User: How does a nanobody grip a mostly helical surface where greasy side chains lie among charged and polar ones? My target is a bacterial plasmid stabilization system protein.

Target: MTPPRHRVIVRTEAEADLGDAAVWYEQKEPGLGRQFLVEIETAIVGAAENPFRYPCLRRKPEVRRVLLKRFPYRVFFIRRSDAIVVFRVLHGARHDREWRGNLPKD

Starting nanobody: QVQLQESGGGLVQPGGSLRLSCAASGSISKHYLMGWYRQTPGNQRELVATIRNDGSTNYADSLKGRFTISRENAENTVYLQMNSLKPEDTAIYYCKYVYVTWFTRLDDYWGQGTQVTVSS

Predicted complex (target, then binder):
Amino acid sequence: MTPPRHRVIVRTEAEADLGDAAVWYEQKEPGLGRQFLVEIETAIVGAAENPFRYPCLRRKPEVRRVLLKRFPYRVFFIRRSDAIVVFRVLHGARHDREWRGNLPKD
Amino acid sequence: QVQLQESGGGLVQPGGSLRLSCAASGSISKHYLMGWYRQTPGNQRELVATIRNDGSTNYADSLKGRFTISRENAENTVYLQMNSLKPEDTAIYYCKYVYVTWFTRLDDYWGQGTQVTVSS
């Protein structure tokens, strides 16, 4: 019997981050945007399966981060008892204050 | 769903000019890549030019300087200005619209194509 996974919630800001990055990569090379999104999906599924595998950057709210392997991007999420909330997806060169100012309410 | 309406193709003499248009309608995204590709019989579609929602452009190296892609965001329309046309530019030109549906799916839509023929 497989243990229950956390539900996945993706905030509007993270959706916009993904859209911008995906079309940027796709313009660089056809198919690259798709490859980026496949890795994003893998990262989100992994975080939903076991969020504790990923570094805790803040405790209240509990913010954790997934680093992509082939792309210099970070996926930021809040862990809740029954869900993860993906709230930003940022290039590795972006400052920490960009995600700290965008924490979901609740 | 996205629908693409291409226009502006036709017959032109070598050295002439044409302007292709592609109007996108339906479920339009703020985060998109639009562009033009062309295809001759027996070959794969080849890139001509692309433009992102922020206006950033990309061109096939061999066409740089003769072709210009531009956009009119208020009408969701992309243009391809083709100057100094040569017989080798004869092809079907396709508009392509790429956007992210859902947070992890990248979809593309193609127009039906418009014929450009460069001949004496």
């Amino acid at each position: 019997m497989t243990p229950p996974r956390h539900r996945v919630i993706v905030r509007t800001e993270a959706e916009a981050d993904l859209g911008d990055a995906a079309v940027w990569y796709e313009q660089k090379e056809p198919g690259l945007g798709r490859q980026f999104l496949v890795e994003i999906e893998t990262a989100i599924v992994g975080a939903a399966e076991n969020p504790f595998r990923y570094p805790c950057l803040r405790r209240k709210p509990e913010v954790r981060r997934v680093l992509l392997k082939r792309f210099p991007y970070r996926v930021f999420f809040i862990r809740r008892s029954d869900a993860i909330v993906v709230f930003r997806v940022l290039h590795g060169a972006r400052h920490d204050r960009e995600w700290r100012g965008n924490l979901p309410k609740d | 769903q996205v629908q693409l309406q291409e226009s502006g193709g036709g017959l032109v003499q070598p050295g002439g000019s044409l302007r292709l248009s592609c109007a996108a309608s339906g479920s339009i995204s703020k985060h998109y890549l639009m562009g033009w590709y062309r295809q001759t019989p027996g070959n794969q579609r080849e890139l001509v030019a692309t433009i992102r929602n922020d206006g950033s452009t990309n061109y096939a190296d061999s066409l740089k300087g003769r072709f210009t892609i531009s956009r009119e965001n208020a009408e969701n329309t992309v243009y391809l200005q083709m100057n100094s046309l040569k017989p080798e530019d004869t092809a079907i030109y396709y508009c392509k619209y790429v956007y992210v549906t859902w947070f992890t799916r990248l979809d593309d839509y193609w127009g039906q194509g418009t014929q450009v023929t460069v001949s004496s």

Expert: It must cover nonpolar patches while giving buried polar groups partners to replace water. All structures and binding outcomes here are computed predictions, not assay measurements. Numbering is sequential along each chain, with no antibody scheme.

User: In CDR1, His31 touches target Ala16 and Gly19 and hydrogen-bonds to Asp20, Tyr32 grazes target Val23, and Leu33 rests against target Glu26 and Gln27. Is H31V/Y32F/L33T harmful or helpful?

Expert: Very harmful, by prediction. The mutant cannot be placed reliably, so its contacts are unknown. Losing histidine's hydrogen bond and leucine's reach may both matter.

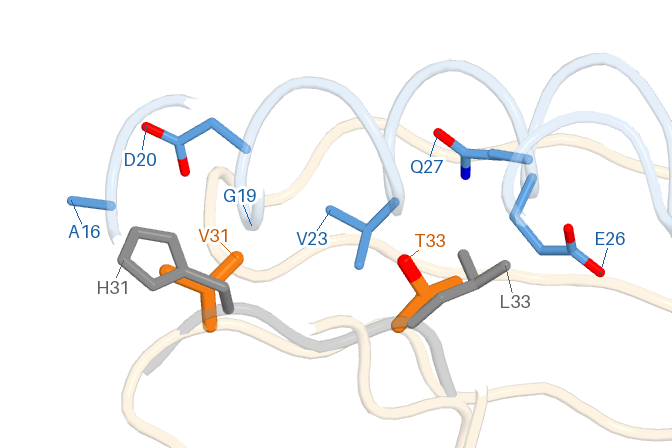
H31V and L33T overlaid on the earlier pose near target Asp20, Glu26 and Gln27, with old side chains gray, new ones orange and target residues blue. In every panel, a dashed line is a polar contact in that particular model; a bond that most other predictions lack is treated as absent in the text.

User: In CDR2, Ile51 brushes target Gln27, and Ser56 makes a backbone hydrogen bond with it. Would I51H/S56R give me a better binder?

Expert: No, a worse one is predicted. Both contacts persist, so they don't explain the decline.

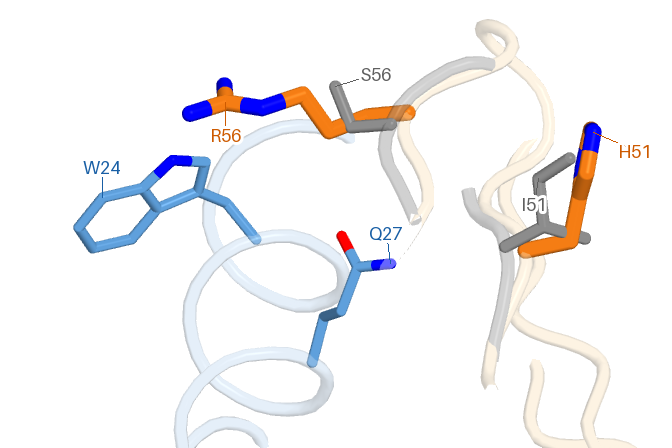
S56R and I51H near target Trp24 and Gln27.

User: H31I/S56A/V98Y changes binder His31 and Ser56 again, plus CDR3's Val98, which skims target Glu26. Is it predicted to be better?

Expert: No, worse. Ile31 contacts target Ala16, Gly19, Asp20 and Val23, Tyr98 meets target Glu26, and Ala56 keeps the backbone bond. The added packing may not repay the lost hydrogen bond to Asp20.

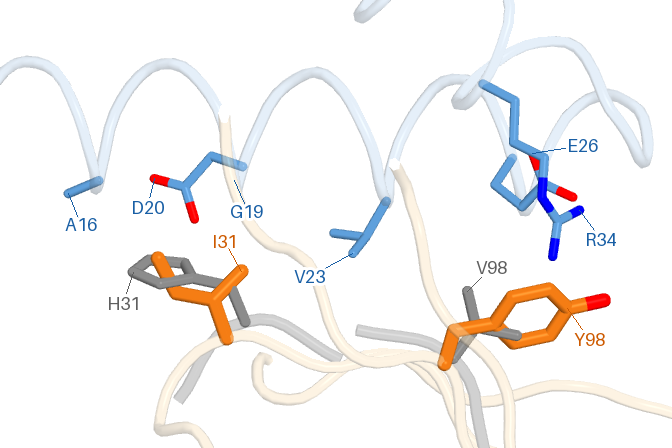
H31I and V98Y near target Asp20, Val23 and Glu26.

User: Binder Asn58 lies against target Gln27, and CDR3's Phe103 against target Val10 and Leu18. Does N58D/F103Y help or harm?

Expert: It harms the modelled complex. Those contacts remain and Tyr103 also reaches target Ile44, leaving the cause unclear. Burying a new charge or hydroxyl could be costly.

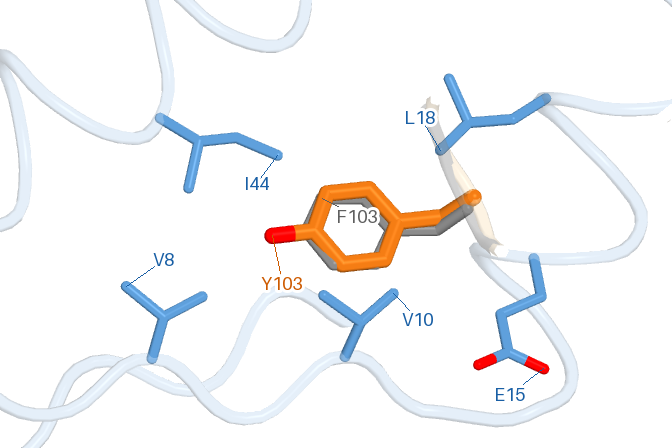
F103Y near target Val10, Leu18 and Ile44.

User: Would H31D/Y32I, replacing the histidine bonded to target Asp20 and the tyrosine near target Val23, improve binding?

Expert: No, predicted binding is far worse. Binder Asp31 has no stable contact, while Ile32 only grazes target Val23. Repulsion between the new carboxylate and Asp20 is plausible.

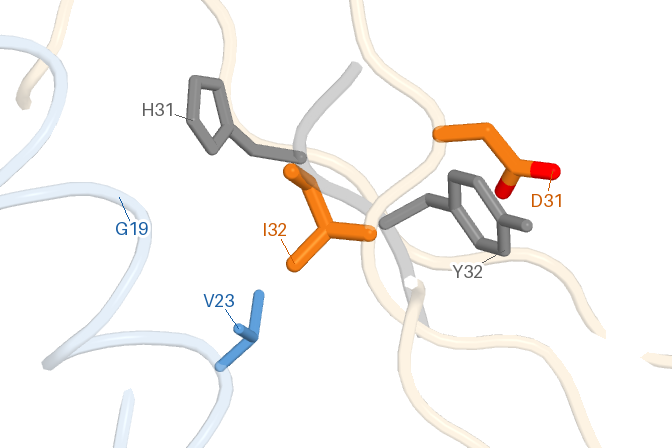
H31D and Y32I near target Gly19 and Val23, with the old binder overlaid on the new pose.

User: CDR3's Val98 and Asp107 lightly touch target Glu26 and Arg34, respectively. Is V98A/D107I predicted to bind better?

Expert: No, comparably. Both replacements stay peripheral, which may explain the tolerance. Binder Lys96 gains a salt bridge to target Glu26 without evident net benefit.

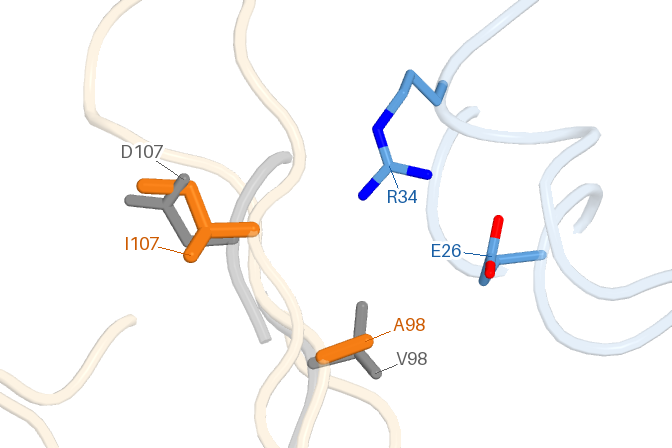
V98A and D107I near target Glu26 and Arg34.

User: CDR2's Arg52 lies across target Val23, Trp24 and Gln27, hydrogen-bonding to the last, which binder Leu33 also touches. Is L33V/R52Y harmful or helpful?

Expert: Strongly harmful in the prediction, with no dependable pose. A shorter side chain alongside a rigid ring may fit this helix poorly. The starting design remains the running best.

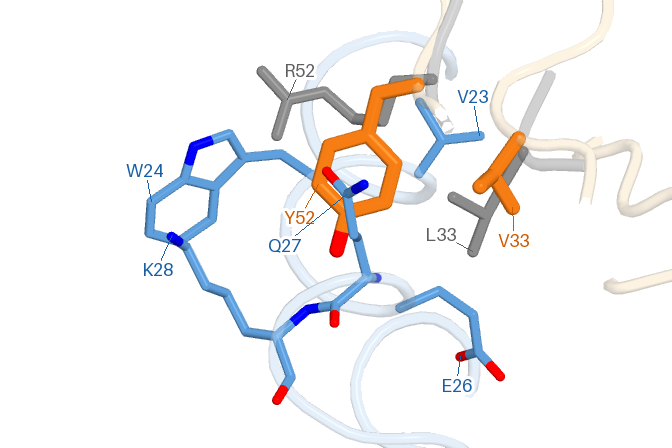
R52Y and L33V overlaid on the earlier pose near target Val23, Trp24 and Gln27.

User: In CDR3, Thr104 touches target Glu41, while Leu106 sits among target Glu26, Gly33, Arg34 and Leu37. Would ordering T104Y/L106M give me a better binder?

Expert: Yes, by prediction, and it becomes the running best. Met106 keeps those neighbors and adds target Ala22 and Val23, though a backbone bond to Arg34 disappears. Tyr104 only skims target Val10 and Leu37. Flexible methionine may fill the space better, but neither change is tested alone.

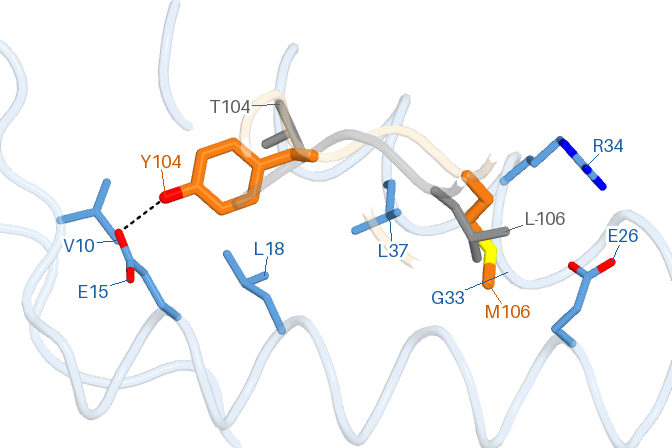
L106M and T104Y near target Val10, Glu26, Arg34 and Leu37.

User: In this running best, neither Thr101 nor Phe103 of CDR3 touches the target consistently. Is T101V/F103P predicted to be better?

Expert: Yes, and both changes carry forward. Neither new residue makes lasting contact, but Trp102 between them now settles against target Glu15 and Leu18. Proline's restricted backbone, valine or both may shape the loop to present that ring.

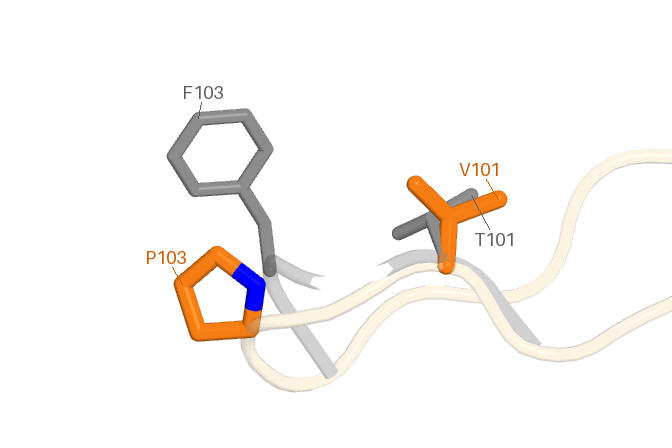
F103P and T101V, with no target residue close enough to draw.

User: Binder Tyr104 now lies against target Ile40, Glu41 and Ile44. Does R52H/W102F/Y104E, which also replaces that tryptophan and the arginine bonded to target Gln27, help or harm?

Expert: It greatly harms predicted binding. His52 retains only target Val23, Phe102 only target Glu15, and Glu104 just brushes target Leu37. Smaller side chains probably sacrifice packing, and glutamate may be unwelcome near Glu41.

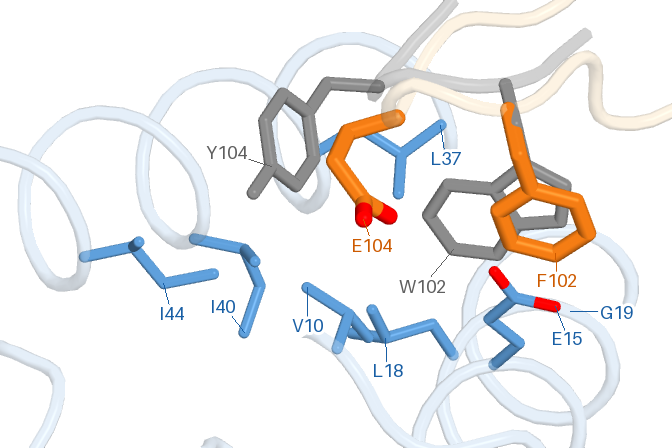
Y104E and W102F near target Glu15, Leu18, Leu37 and Ile44.

User: Binder Thr50 and Arg52 hydrogen-bond to target Gln27, and Val100 grazes target Gly19, Ala22 and Val23. Would T50I/R52V/V100S bind better?

Expert: No, it is expected to be far worse, and no trustworthy pose emerges. Removing both polar side chains may leave Gln27 short of partners.

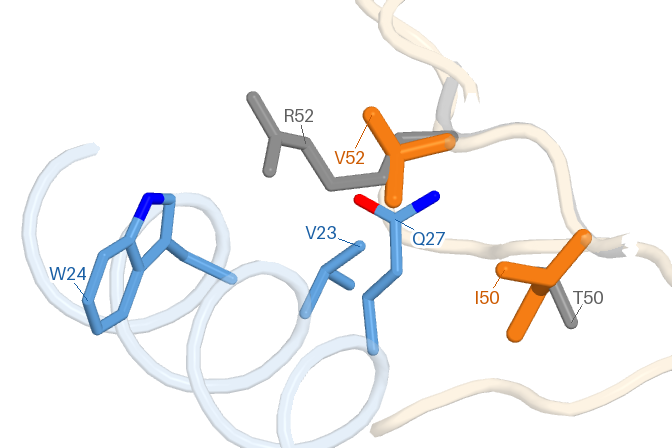
R52V and T50I overlaid on the earlier pose near target Val23, Trp24 and Gln27.

User: Binder Leu33 still covers target Glu26 and Gln27, and Ser56 bonds to the latter. Is L33T/S56T predicted to be better?

Expert: No, far worse. Thr56 preserves the backbone bond, but Thr33 scarcely reaches target Val23 and Gln27. Lost leucine packing is the likelier cause.

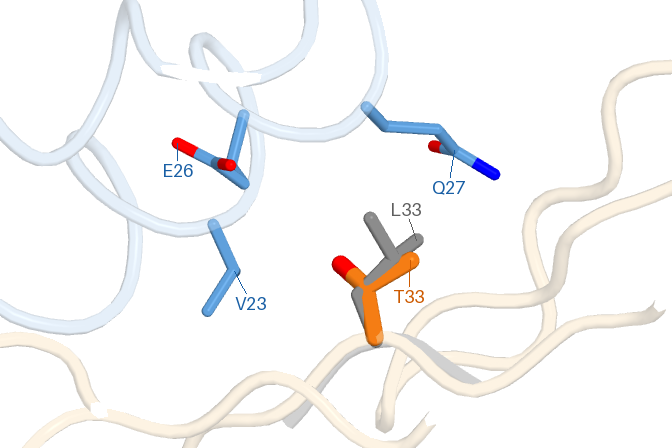
L33T near target Val23, Glu26 and Gln27.

User: H31K/L33H/R52Y replaces side chains lining the target helix from Ala16 to Gln27. Harmful or helpful?

Expert: Very harmful, as modelled. The binder shifts: Lys31 moves to target Thr12, His33 bonds to target Asp20, and Tyr52 to target Gln27. Binder Thr50 and Ser56 lose their backbone bonds with Gln27, suggesting the new contacts are poor substitutes.

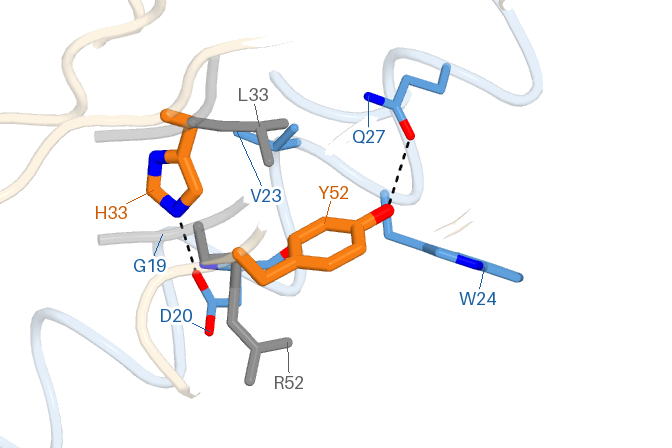
R52Y and L33H near target Asp20, Val23 and Gln27, with the old binder overlaid on the new pose.

User: Binder Leu33 and Asn58 both lean on target Gln27. Would L33F/N58S give me a better binder?

Expert: No, a predicted equivalent, so the running best stands. Phe33 covers target Val23, Glu26 and Gln27, while Ser58 hardly reaches Gln27 and binder Thr50 loses its backbone bond. Gains and losses may cancel.

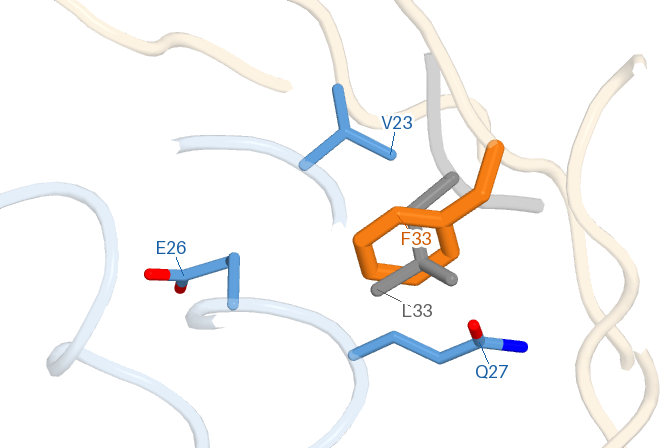
L33F near target Val23, Glu26 and Gln27.

User: With binder Ser56 bonded to target Gln27 and Asp107 skimming target Arg34, is S56D/D107V predicted to be better?

Expert: No, comparable. Both contacts survive, although Thr50's backbone bond to target Gln27 drops out. A backbone interaction and a glancing touch probably depend little on these side chains.

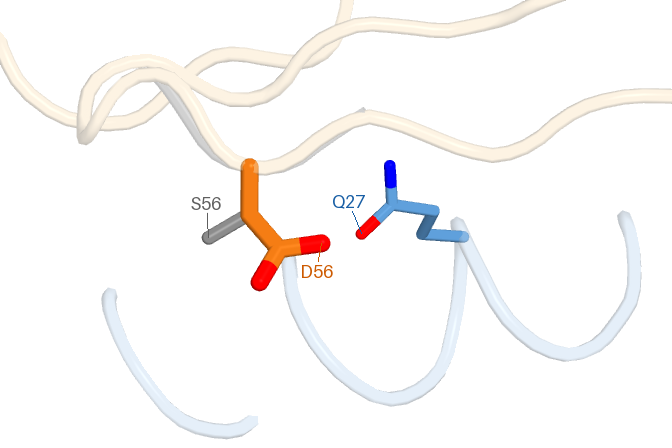
S56D beside target Gln27.

User: Binder Arg52 and Asn58 contact target Gln27, and CDR3's Asp108 forms a salt bridge with target Arg34. Is R52I/N58K/D108E harmful or helpful?

Expert: Helpful, by prediction, making it the running best. Ile52 touches target Val23 and Gln27, giving up Trp24 and arginine's hydrogen bond. Lys58 bonds to the backbone of target Gln27 and Lys28, possibly compensating. Glu108 keeps the salt bridge, though close to the target's like-charged Glu26.

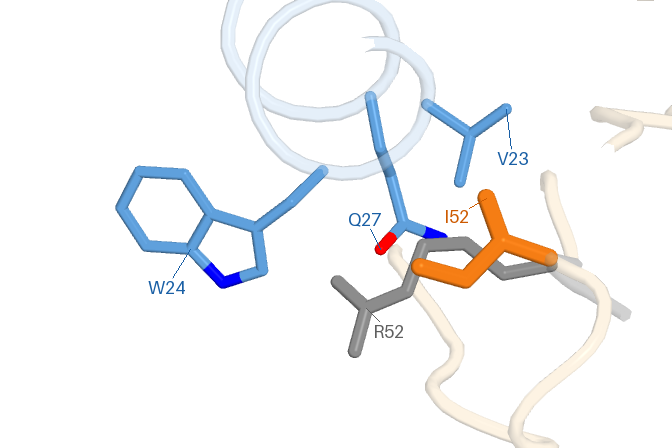
R52I near target Val23, Trp24 and Gln27.

User: Which design is best overall?

Expert: The one carrying R52I/N58K/T101V/F103P/T104Y/L106M/D108E, predicted to bind far better than the start, with a confidently modelled interface.

Final nanobody: QVQLQESGGGLVQPGGSLRLSCAASGSISKHYLMGWYRQTPGNQRELVATIINDGSTKYADSLKGRFTISRENAENTVYLQMNSLKPEDTAIYYCKYVYVVWPYRMDEYWGQGTQVTVSS

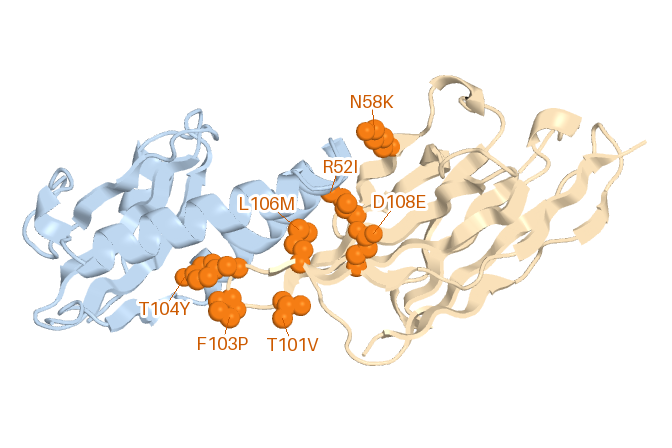
The whole final complex, target pale blue and binder pale orange, with side chains that differ from the start as orange spheres.

User: What does this target want from a binder?

Expert: The predictions favor nonpolar packing flanked by hydrogen bonds. In CDR1, that means His31 for target Asp20 and a large hydrophobic residue at 33, leucine or perhaps phenylalanine. CDR2 surrounds target Gln27 with Thr50, a backbone bond at 56, and either Arg52 or, in the best design, Ile52 with Lys58.

In CDR3, they favor Trp102, between valine and proline, against target Val10, Glu15 and Leu18; Tyr104 against target Ile40, Glu41 and Ile44; flexible Met106 between target Val23 and Leu37; and an acid at 108 for target Arg34.

They disfavor mutants that replace binder His31, shorten Leu33, strip polarity from both 50 and 52, or shrink Trp102 while making 104 acidic. These changes all come with others, so individual blame remains an inference.